Side-chain choices in a minibinder for an iron-containing alcohol dehydrogenase

The binder covers a mostly helical surface of an iron-containing alcohol dehydrogenase from Bacillales, where leucines and other nonpolar residues lie among charged side chains and short loops. It has 70 residues and three helices. All structures and binding outcomes here are a model's predictions, not measurements.

Target sequence: MREWLSRTGFGIVHSLSHKSGAIFNIPHGLANALYLPYVIDFNKKADGSRFADIAKMLDLSGNTEDELIDSLTDLLRRLNKSLNLPLSLQEFGVNESEFEKQLDRMAAGAIEDPCTSSNPREVSVEEMKKLYIAAFKGEKVTF

Starting binder: DKELVDILIFIVRVIGEALKDYKNGNGDKDSPLYKLLQEAAELQENGGGDDSEKSLIEVMKQMAQFVKSN

Co-folded model of the target and the binder:
């Protein structure tokens, strides 16, 4: 599992999912699918060429690495939407007041998760909070 | 490239598990997209032969085309 996660670069998908899933009763597979587009945008600074190559392999549109990665994350969001899967924690039904109460605890827990060390990009507790906030609001990760 | 195929396999597994875990996900098992996802899941389970990898990429392209058209 960890060696495979290192090869894919998605360690923090599981890290985010473990803590938020336990707190908000989000099924683990659902949480993984929800966080995946946000984590790709975060990790592109470390793995952007691989994500762009995936987009090219799938014949997705784009003239730049960033455009190709945007096509990939758009594809993933559209797949989730077409399968009636939520695109954000708020859409899943997580209450904003409860999200705010739990944010610091979730981010601290996600930092300590064993899967975090396999992520190709270093992540701070502040960045973990921003990732959770982006996933809650359904907003693009730009950091 | 095997690293890129591993990424595709991760994506397929994550979406497949999401559907299994989430009762309110699209349960229309007759939809073209659901059938394509099932085909992708079977291909990734049958191993990493060159034919399986090419078929997985093609199924993923078909899923991409479907959501682009809808």
């Amino acid at each position: 599992m960890r060696e495979w996660l290192s090869r894919t670069g998605f360690g923090i998908v599981h890290s985010l999912s473990h803590k938020s899933g336990a707190i908000f009763n989000i099924p683990h597979g659902l949480a993984n699918a929800l966080y995946l587009p946000y984590v790709i945008d975060f990790n592109k600074k470390a793995d952007g060429s691989r994500f762009a190559d995936i987009a090219k392999m799938l014949d997705l549109s784009g003239n730049t690495e960033d455009e190709l990665i945007d096509s990939l994350t758009d594809l993933l969001r559209r797949l989730n939407k077409s399968l009636n899967l939520p695109l954000s924690l708020q859409e899943f039904g997580v209450n904003e007041s409860e999200f705010e109460k739990q944010l610091d605890r979730m981010a601290a827990g996600a930092i300590e998760d064993p899967c975090t060390s396999s992520n190709p990009r270093e992540v701070s507790v502040e960045e973990m909070k921003k990732l959770y906030i982006a996933a809650f609001k359904g907003e693009k990760v730009t950091f | 490239d095997k690293e890129l195929v591993d990424i595709l396999i991760f994506i397929v597994r994550v979406i497949g598990e999401a559907l299994k875990d989430y009762k309110n996900g699209n349960g229309d098992k007759d939809s073209p997209l659901y059938k394509l996802l099932q085909e992708a899941a079977e291909l990734q389970e049958n191993g990493g032969g060159d034919d399986s990898e090419k078929s997985l990429i093609e199924v993923m392209k078909q899923m991409a085309q479907f959501v682009k058209s809808n």

Each variant is made from, and compared with, the template, meaning the best design so far. Mutated residues belong to the binder, and the partners they touch belong to the target.

1. In p.Leu4Phe + p.Ile11Gln + p.Val67Gly, Leu4 of helix 1 starts against target Arg50, Asp53, Ile54 and Met57, Ile11 against Leu76, and Val67 of helix 3 against Arg78 and Leu79. When these mutations are introduced, the predicted complex is much weaker. The binder cannot be placed reliably, perhaps because glutamine and glycine take away nonpolar packing.

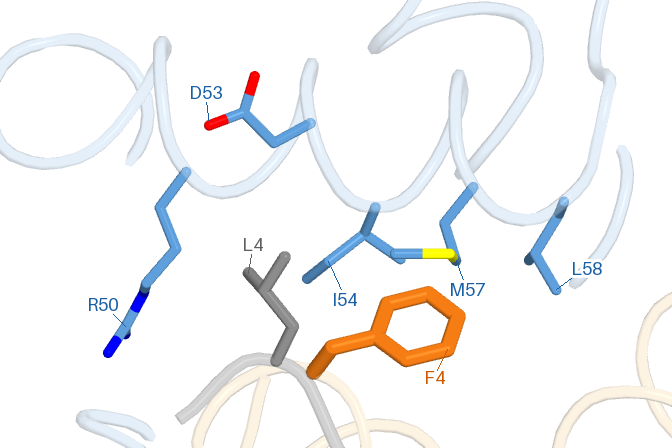
The site of p.Leu4Phe, with the old side chain gray, the new one orange, and target residues including Arg50, Ile54 and Met57 blue. Dashes in these pictures mark polar contacts in a single prediction; the discussion ignores those that don't recur across predictions.

2. In p.Arg13Val + p.Tyr22Glu, Arg13 only grazes target Trp4, while the loop residue Tyr22 lies on Leu30, Leu85, Pro86 and Phe92. With this pair, the modelled complex seems more loosely bound. Val13 has no lasting partner, Glu22 keeps only Leu85, and nearby backbone hydrogen bonds disappear. A carboxylate probably suits this nonpolar patch poorly.

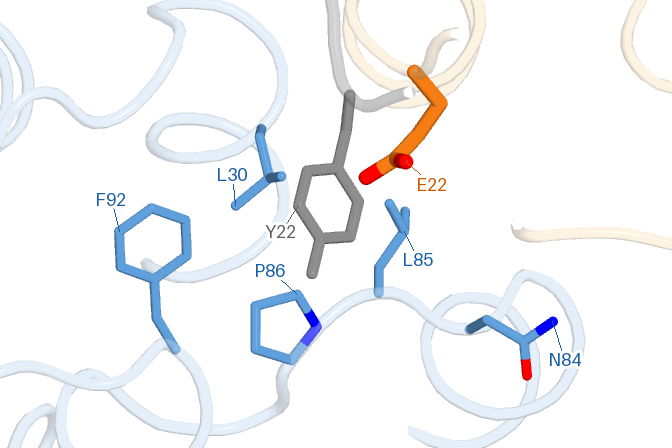
p.Tyr22Glu beside target Leu30, Leu85, Pro86 and Phe92.

3. In p.Leu8Thr + p.Phe10Ser + p.Leu33Ser, Leu8 initially touches Ile54 and Leu58, binder Phe10 touches target Trp4, Phe10, Val13 and Leu36, and Leu33 of helix 2 touches Leu79, Ser82 and Leu83. For this set, the model expects binding to fall. Thr8 shifts to Met57, Ser10 hydrogen-bonds to target Thr8 but loses Val13 and Leu36, and Ser33 hardly reaches the target. Small polar groups likely leave these sites underfilled.

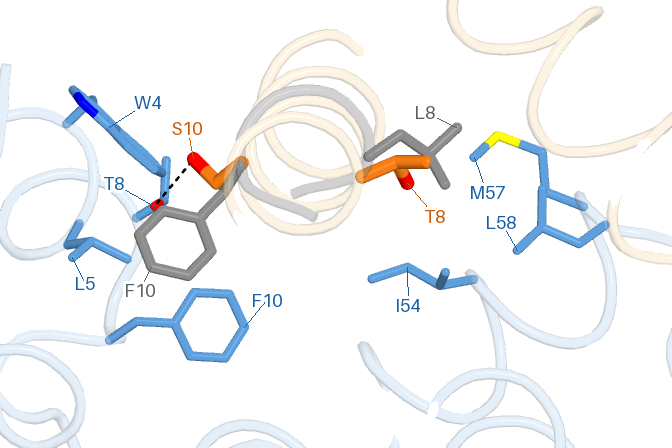
p.Phe10Ser + p.Leu8Thr near target Trp4, Thr8, Phe10 and Met57.

4. In p.Leu8Glu + p.Ala64Tyr + p.Val67Tyr, Leu8 begins on Ile54 and Leu58, Ala64 on Leu75, and Val67 on Arg78 and Leu79. When all three change, the computed complex is far weaker. No dependable binding arrangement emerges; a buried charge and crowding by the rings are both plausible causes.

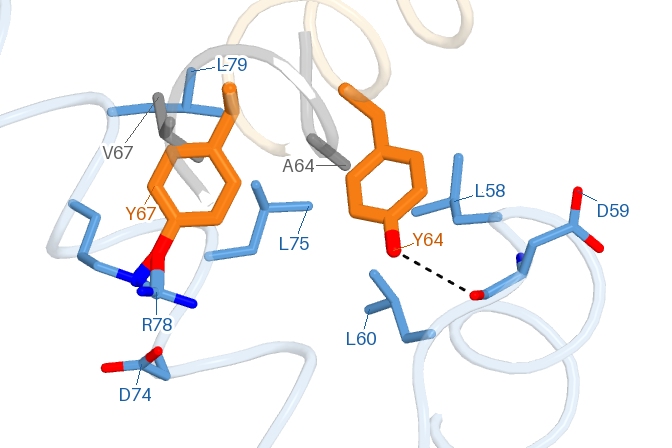
p.Val67Tyr + p.Ala64Tyr near target Leu75, Arg78 and Leu79.

5. The variant p.Leu4Trp + p.Glu17Thr replaces Leu4, on the target helix bearing Arg50 and Met57, and Glu17, which brushes Gly29. With these mutations, the predicted complex seems looser. Thr17 rests on Gly29, but binder Trp4 keeps only Ile54 and Met57, Leu8 loses its packing, and Glu3 loses its salt bridge to Arg50. The bulky indole may displace this end of helix 1.

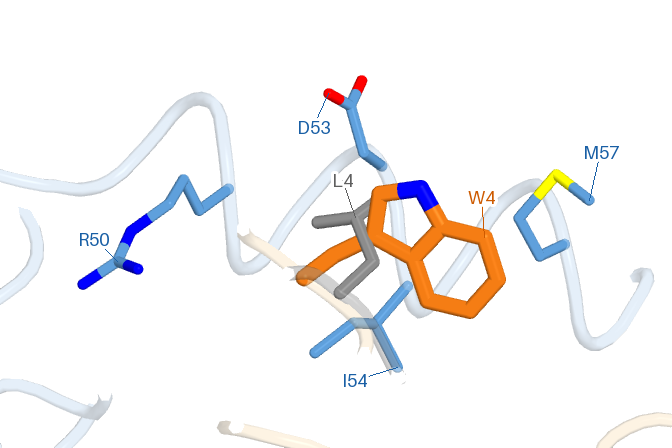
p.Leu4Trp beside target Arg50, Asp53, Ile54 and Met57.

6. In p.Asn26Met + p.Val67Trp, Asn26 starts with a backbone hydrogen bond to Leu83, and Val67 meets Arg78 and Leu79. For this pair, the model expects binding to fall sharply. Met26 loses that bond. Trp67 adds Leu75 and Ser82, yet Ile11, Ala18 and Tyr22 each lose packing, suggesting that the large ring shifts the binder.

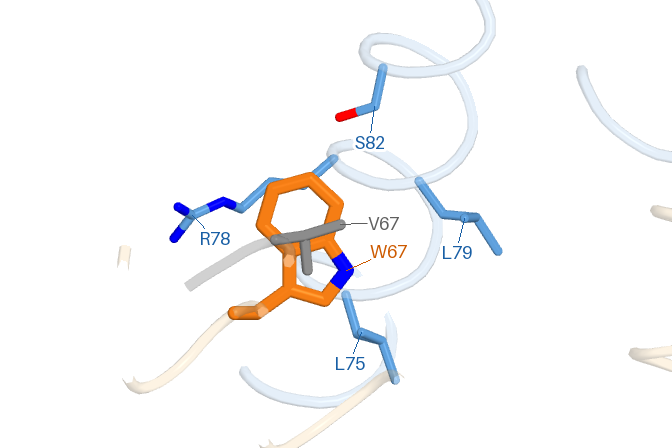
p.Val67Trp beside target Leu75, Arg78, Leu79 and Ser82.

7. In p.Ile9Ala + p.Met60Arg, Ile9 skims target Trp4 and Met60 of helix 3 rests on Leu58. When both are replaced, the predicted complex is much weaker. Ala9 has no stable contact. Arg60 keeps Leu58 and hydrogen-bonds to the Met57 backbone, but Ile7, Leu8 and Ile11 lose packing. A charge among the target's leucines is the likelier cause.

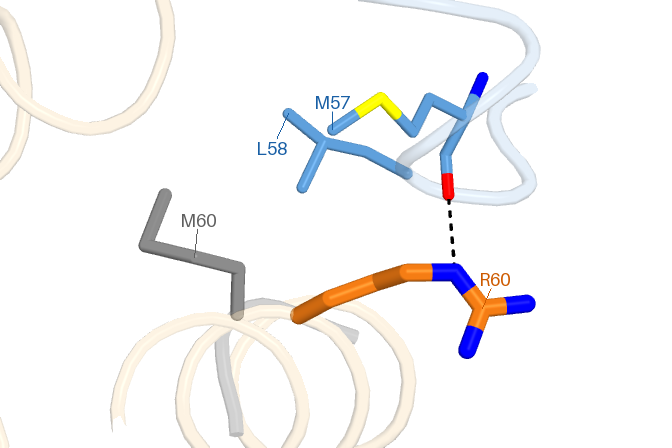
p.Met60Arg beside target Met57 and Leu58.

8. In p.Phe10Tyr + p.Met60Phe, binder Phe10 begins among target Trp4, Phe10, Val13 and Leu36, and Met60 on Leu58. With this pair, the modelled complex seems more tightly bound, and the variant becomes the template. Tyr10 keeps most of the ring's packing and hydrogen-bonds to His14, while Phe60 stays on Leu58. Either the satisfied hydroxyl or the more rigid nonpolar group at 60 could be responsible.

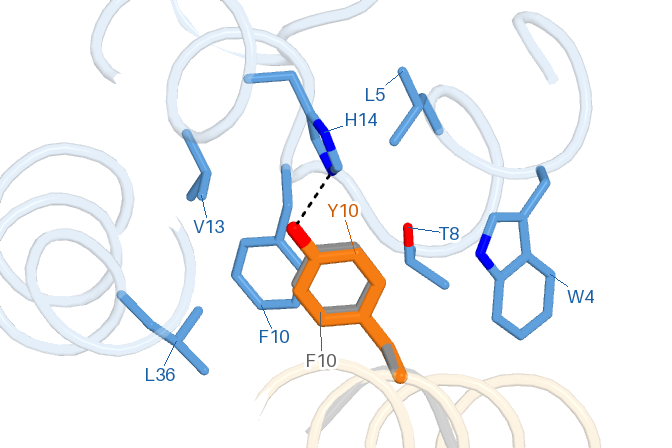
p.Phe10Tyr among target Trp4, Phe10, His14 and Leu36.

9. In p.Asp6Leu + p.Leu33Glu, Asp6 touches Trp4 and forms a salt bridge with Arg7, while Leu33 covers Leu79, Ser82 and Leu83. For these mutations, the model expects binding to fall steeply. Leu6 merely leans on Arg7, and Glu33 hydrogen-bonds to Ser82 but loses Leu83. That bond probably cannot repay the cost of placing a charge beside leucines.

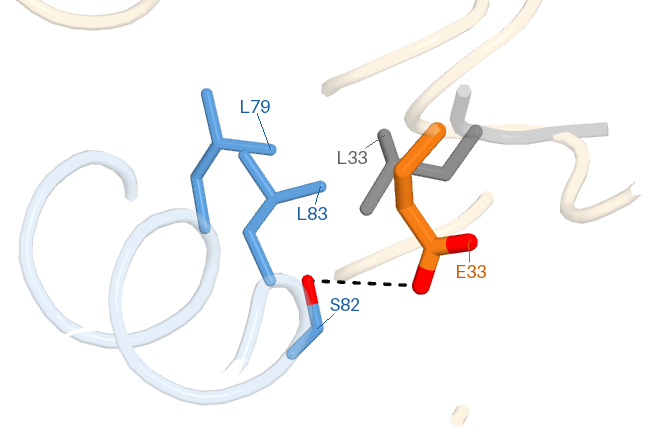
p.Leu33Glu beside target Leu79, Ser82 and Leu83.

10. The variant p.Gly25Asn + p.Gly27Val alters the loop after helix 1, where Gly25 lightly touches Leu83, Asn84 and Leu85 and Gly27 has no regular partner. When these mutations are introduced, the predicted complex is tighter, and both enter the template. Asn25 and Asn26 make backbone hydrogen bonds to Asn84, and Val27 covers Leu83. Replacing glycines may also stiffen the loop.

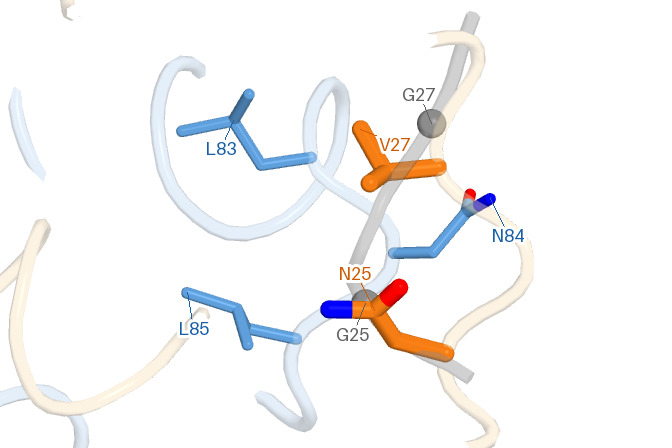
p.Gly25Asn + p.Gly27Val beside target Leu83, Asn84 and Leu85.

11. In p.Arg13Gly + p.Leu19Val + p.Val67Ser, Arg13 grazes Trp4, Leu19 meets Leu83 and Leu85, and Val67 meets Arg78 and Leu79. With this set, the computed complex seems more loosely bound. Val19 keeps its partners, while Ser67 hydrogen-bonds to Arg78 but leaves Leu79. Lost nonpolar cover and a helix-weakening glycine may both contribute.

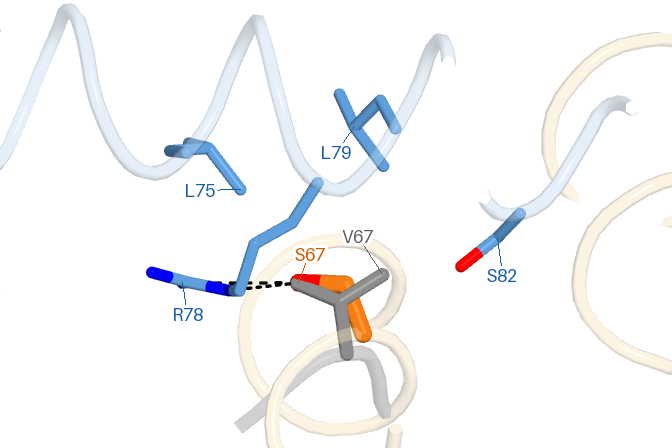
p.Val67Ser near target Arg78 and Leu79.

12. In p.Asp6Ala + p.Asp21Ser, Asp6 touches Trp4 and pairs with Arg7, while Asp21 touches Pro27 and hydrogen-bonds to the Gly29 backbone. For this pair, the model expects binding roughly to hold, and the template stays. Ala6 still meets Trp4 and Arg7, whereas Ser21 makes only glancing contact. Both carboxylates appear dispensable, perhaps because water competes for their partners.

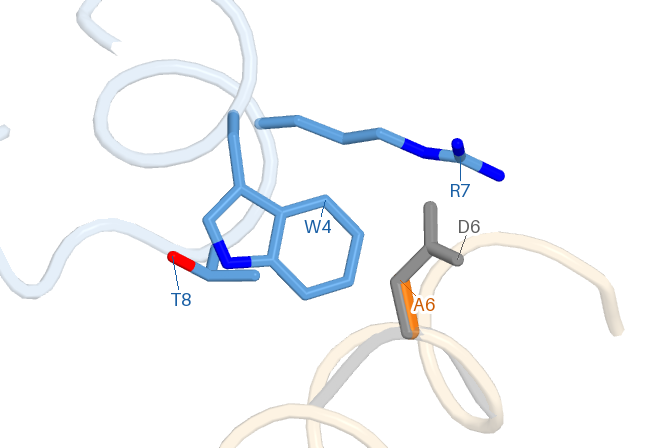
p.Asp6Ala beside target Trp4, Arg7 and Thr8.

13. In p.Glu3Leu + p.Ala18Tyr, Glu3 starts in a salt bridge with Arg50, and Ala18 sits against Leu85. When both change, the modelled complex is far weaker. Leu3 touches Arg7 and Arg50 without pairing charges. Tyr18 reaches Leu30 and hydrogen-bonds to the backbone of Leu83 and Asn84, but Leu19 loses Leu85. Crowding, the missing salt bridge or both may be to blame.

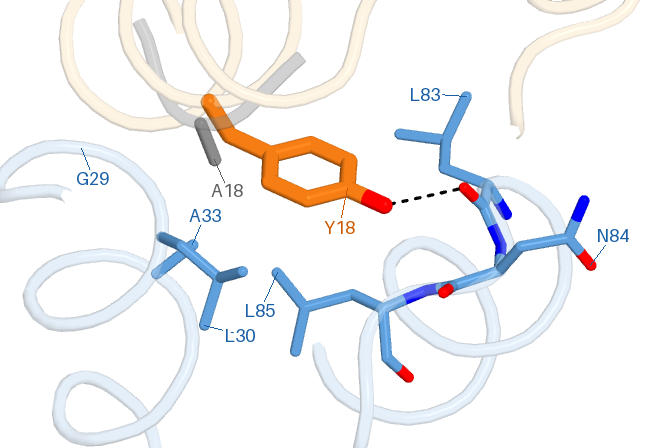
p.Ala18Tyr near target Leu30, Leu83, Asn84 and Leu85.

14. The variant p.Ala18Gly + p.Ile57Val shortens Ala18, on target Leu85, and Ile57, on target Met57. With these mutations, the predicted complex seems looser. Val57 keeps its contact, but Gly18 scarcely reaches the target. The alanine methyl probably fills a small space and steadies the helix.

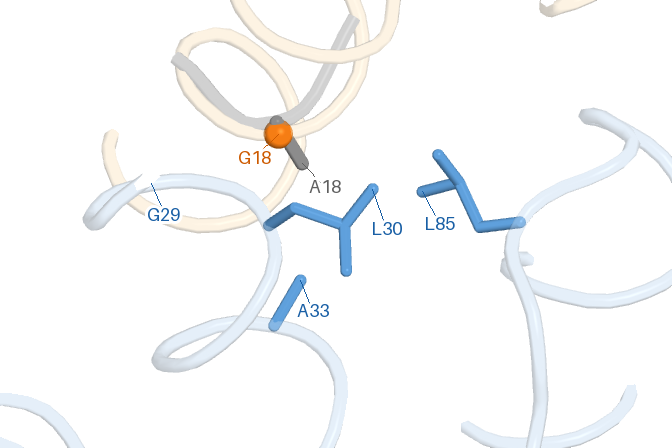
p.Ala18Gly near target Gly29, Leu30 and Leu85.

15. In p.Ile7Thr + p.Met63Ile, Ile7 lies on target Phe10 and Ile54, and Met63 of helix 3 on Leu79. For this pair, the model expects binding to fall. Both new residues keep those partners, so their own contacts do not explain the result. Packing lost by Ile11, Leu19 and Leu33 hints at a shifted fit.

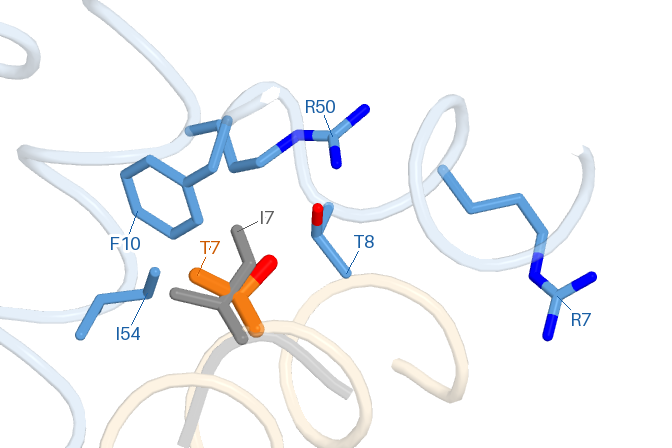
p.Ile7Thr near target Phe10 and Ile54.

16. In p.Leu4Ile + p.Leu19Phe + p.Val27Leu, Leu4 touches Arg50, Asp53, Ile54 and Met57, Leu19 touches Leu83 and Leu85, and Val27 touches Leu83. When these mutations are introduced, the computed complex is weaker. Leu27 keeps Leu83, but Ile4 loses Ile54 and Met57, and Phe19 loses Leu85. All remain nonpolar, so shape is the likely issue.

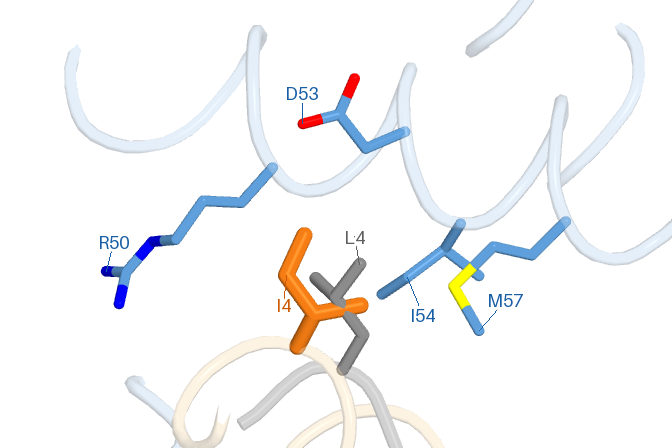
p.Leu4Ile beside target Arg50, Asp53, Ile54 and Met57.

17. In p.Ile9Ala + p.Ile11Phe + p.Glu17Asn, Ile9 rests on Trp4, Ile11 rests on Leu76, and Glu17 brushes Gly29. With this set, the modelled complex seems more tightly bound, and the variant becomes the template. Ala9 keeps Trp4 and Asn17 stays peripheral, while Phe11 reaches target Phe10, Leu36, Ile40, Leu72 and Leu76. Filling this nonpolar pocket is the likeliest explanation, although the mutation is not tested alone.

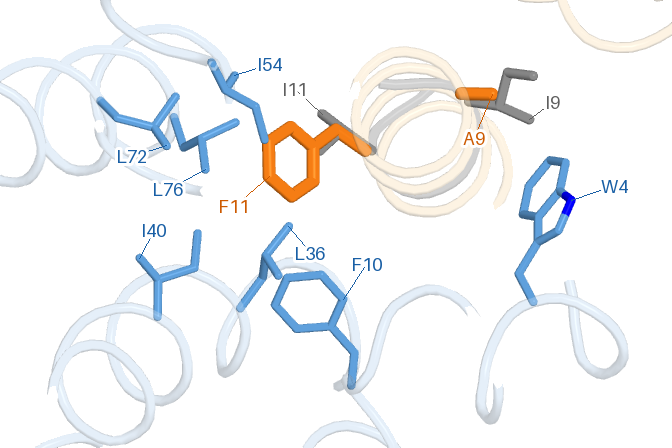
p.Ile11Phe + p.Ile9Ala among target Trp4, Phe10, Leu36, Ile40, Leu72 and Leu76.

18. In p.Asn26Gly + p.Gln38Met, Asn26 makes a backbone hydrogen bond to Asn84, and Gln38 of helix 2 has no consistent partner. For this pair, the model expects binding to stay about level, and the template is kept. Gly26 preserves the bond, which needs no side chain, and Met38 remains unengaged, which probably explains the result.

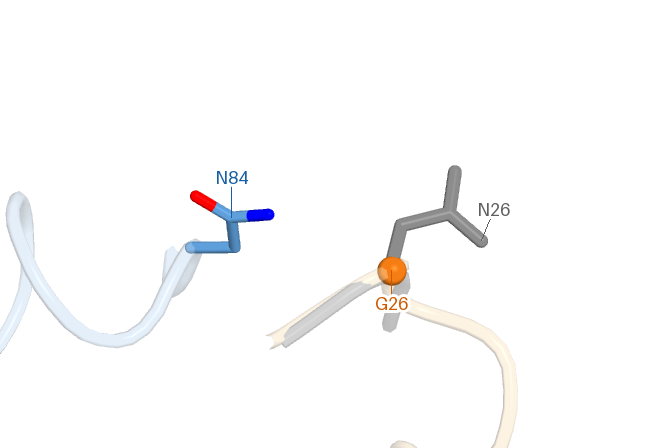
p.Asn26Gly beside target Asn84.

The best design is variant 17, predicted to bind far better than the starting binder. It carries p.Ile9Ala + p.Phe10Tyr + p.Ile11Phe + p.Glu17Asn + p.Gly25Asn + p.Gly27Val + p.Met60Phe.

Final binder: DKELVDILAYFVRVIGNALKDYKNNNVDKDSPLYKLLQEAAELQENGGGDDSEKSLIEVFKQMAQFVKSN

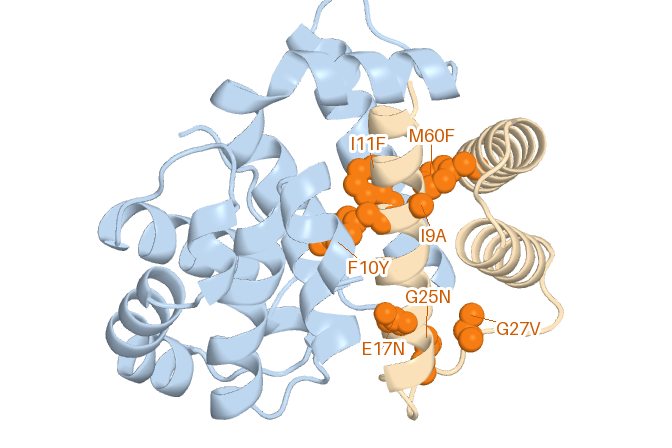
The final complex, with the target pale blue, the binder pale orange, and side chains that differ from the start as orange spheres.

The predictions favor a binder with a closely fitted nonpolar face on helix 1, though grouped mutations make each assignment an inference. That face has leucines at 4, 8 and 19, isoleucine at 7, a small alanine at 18, Tyr10 to hydrogen-bond with target His14, and Phe11 to fill the pocket around target Leu36 and Leu76. In the following loop, they favor an aromatic Tyr22, a nonpolar Val27, and Asn25 with nearby backbone bonds along target Leu83 and Asn84. Binder Leu33, Phe60 and the compact Ala64 and Val67 cover further target leucines. The aspartates at 6 and 21 and the side chain at 26 seem replaceable.

The predictions disfavor variants with charges at binder positions 8, 22, 33 or 60, small polar residues in the nonpolar sites, or large rings at 4, 18, 19, 64 or 67. New hydrogen bonds appear to help only when the surrounding packing largely survives.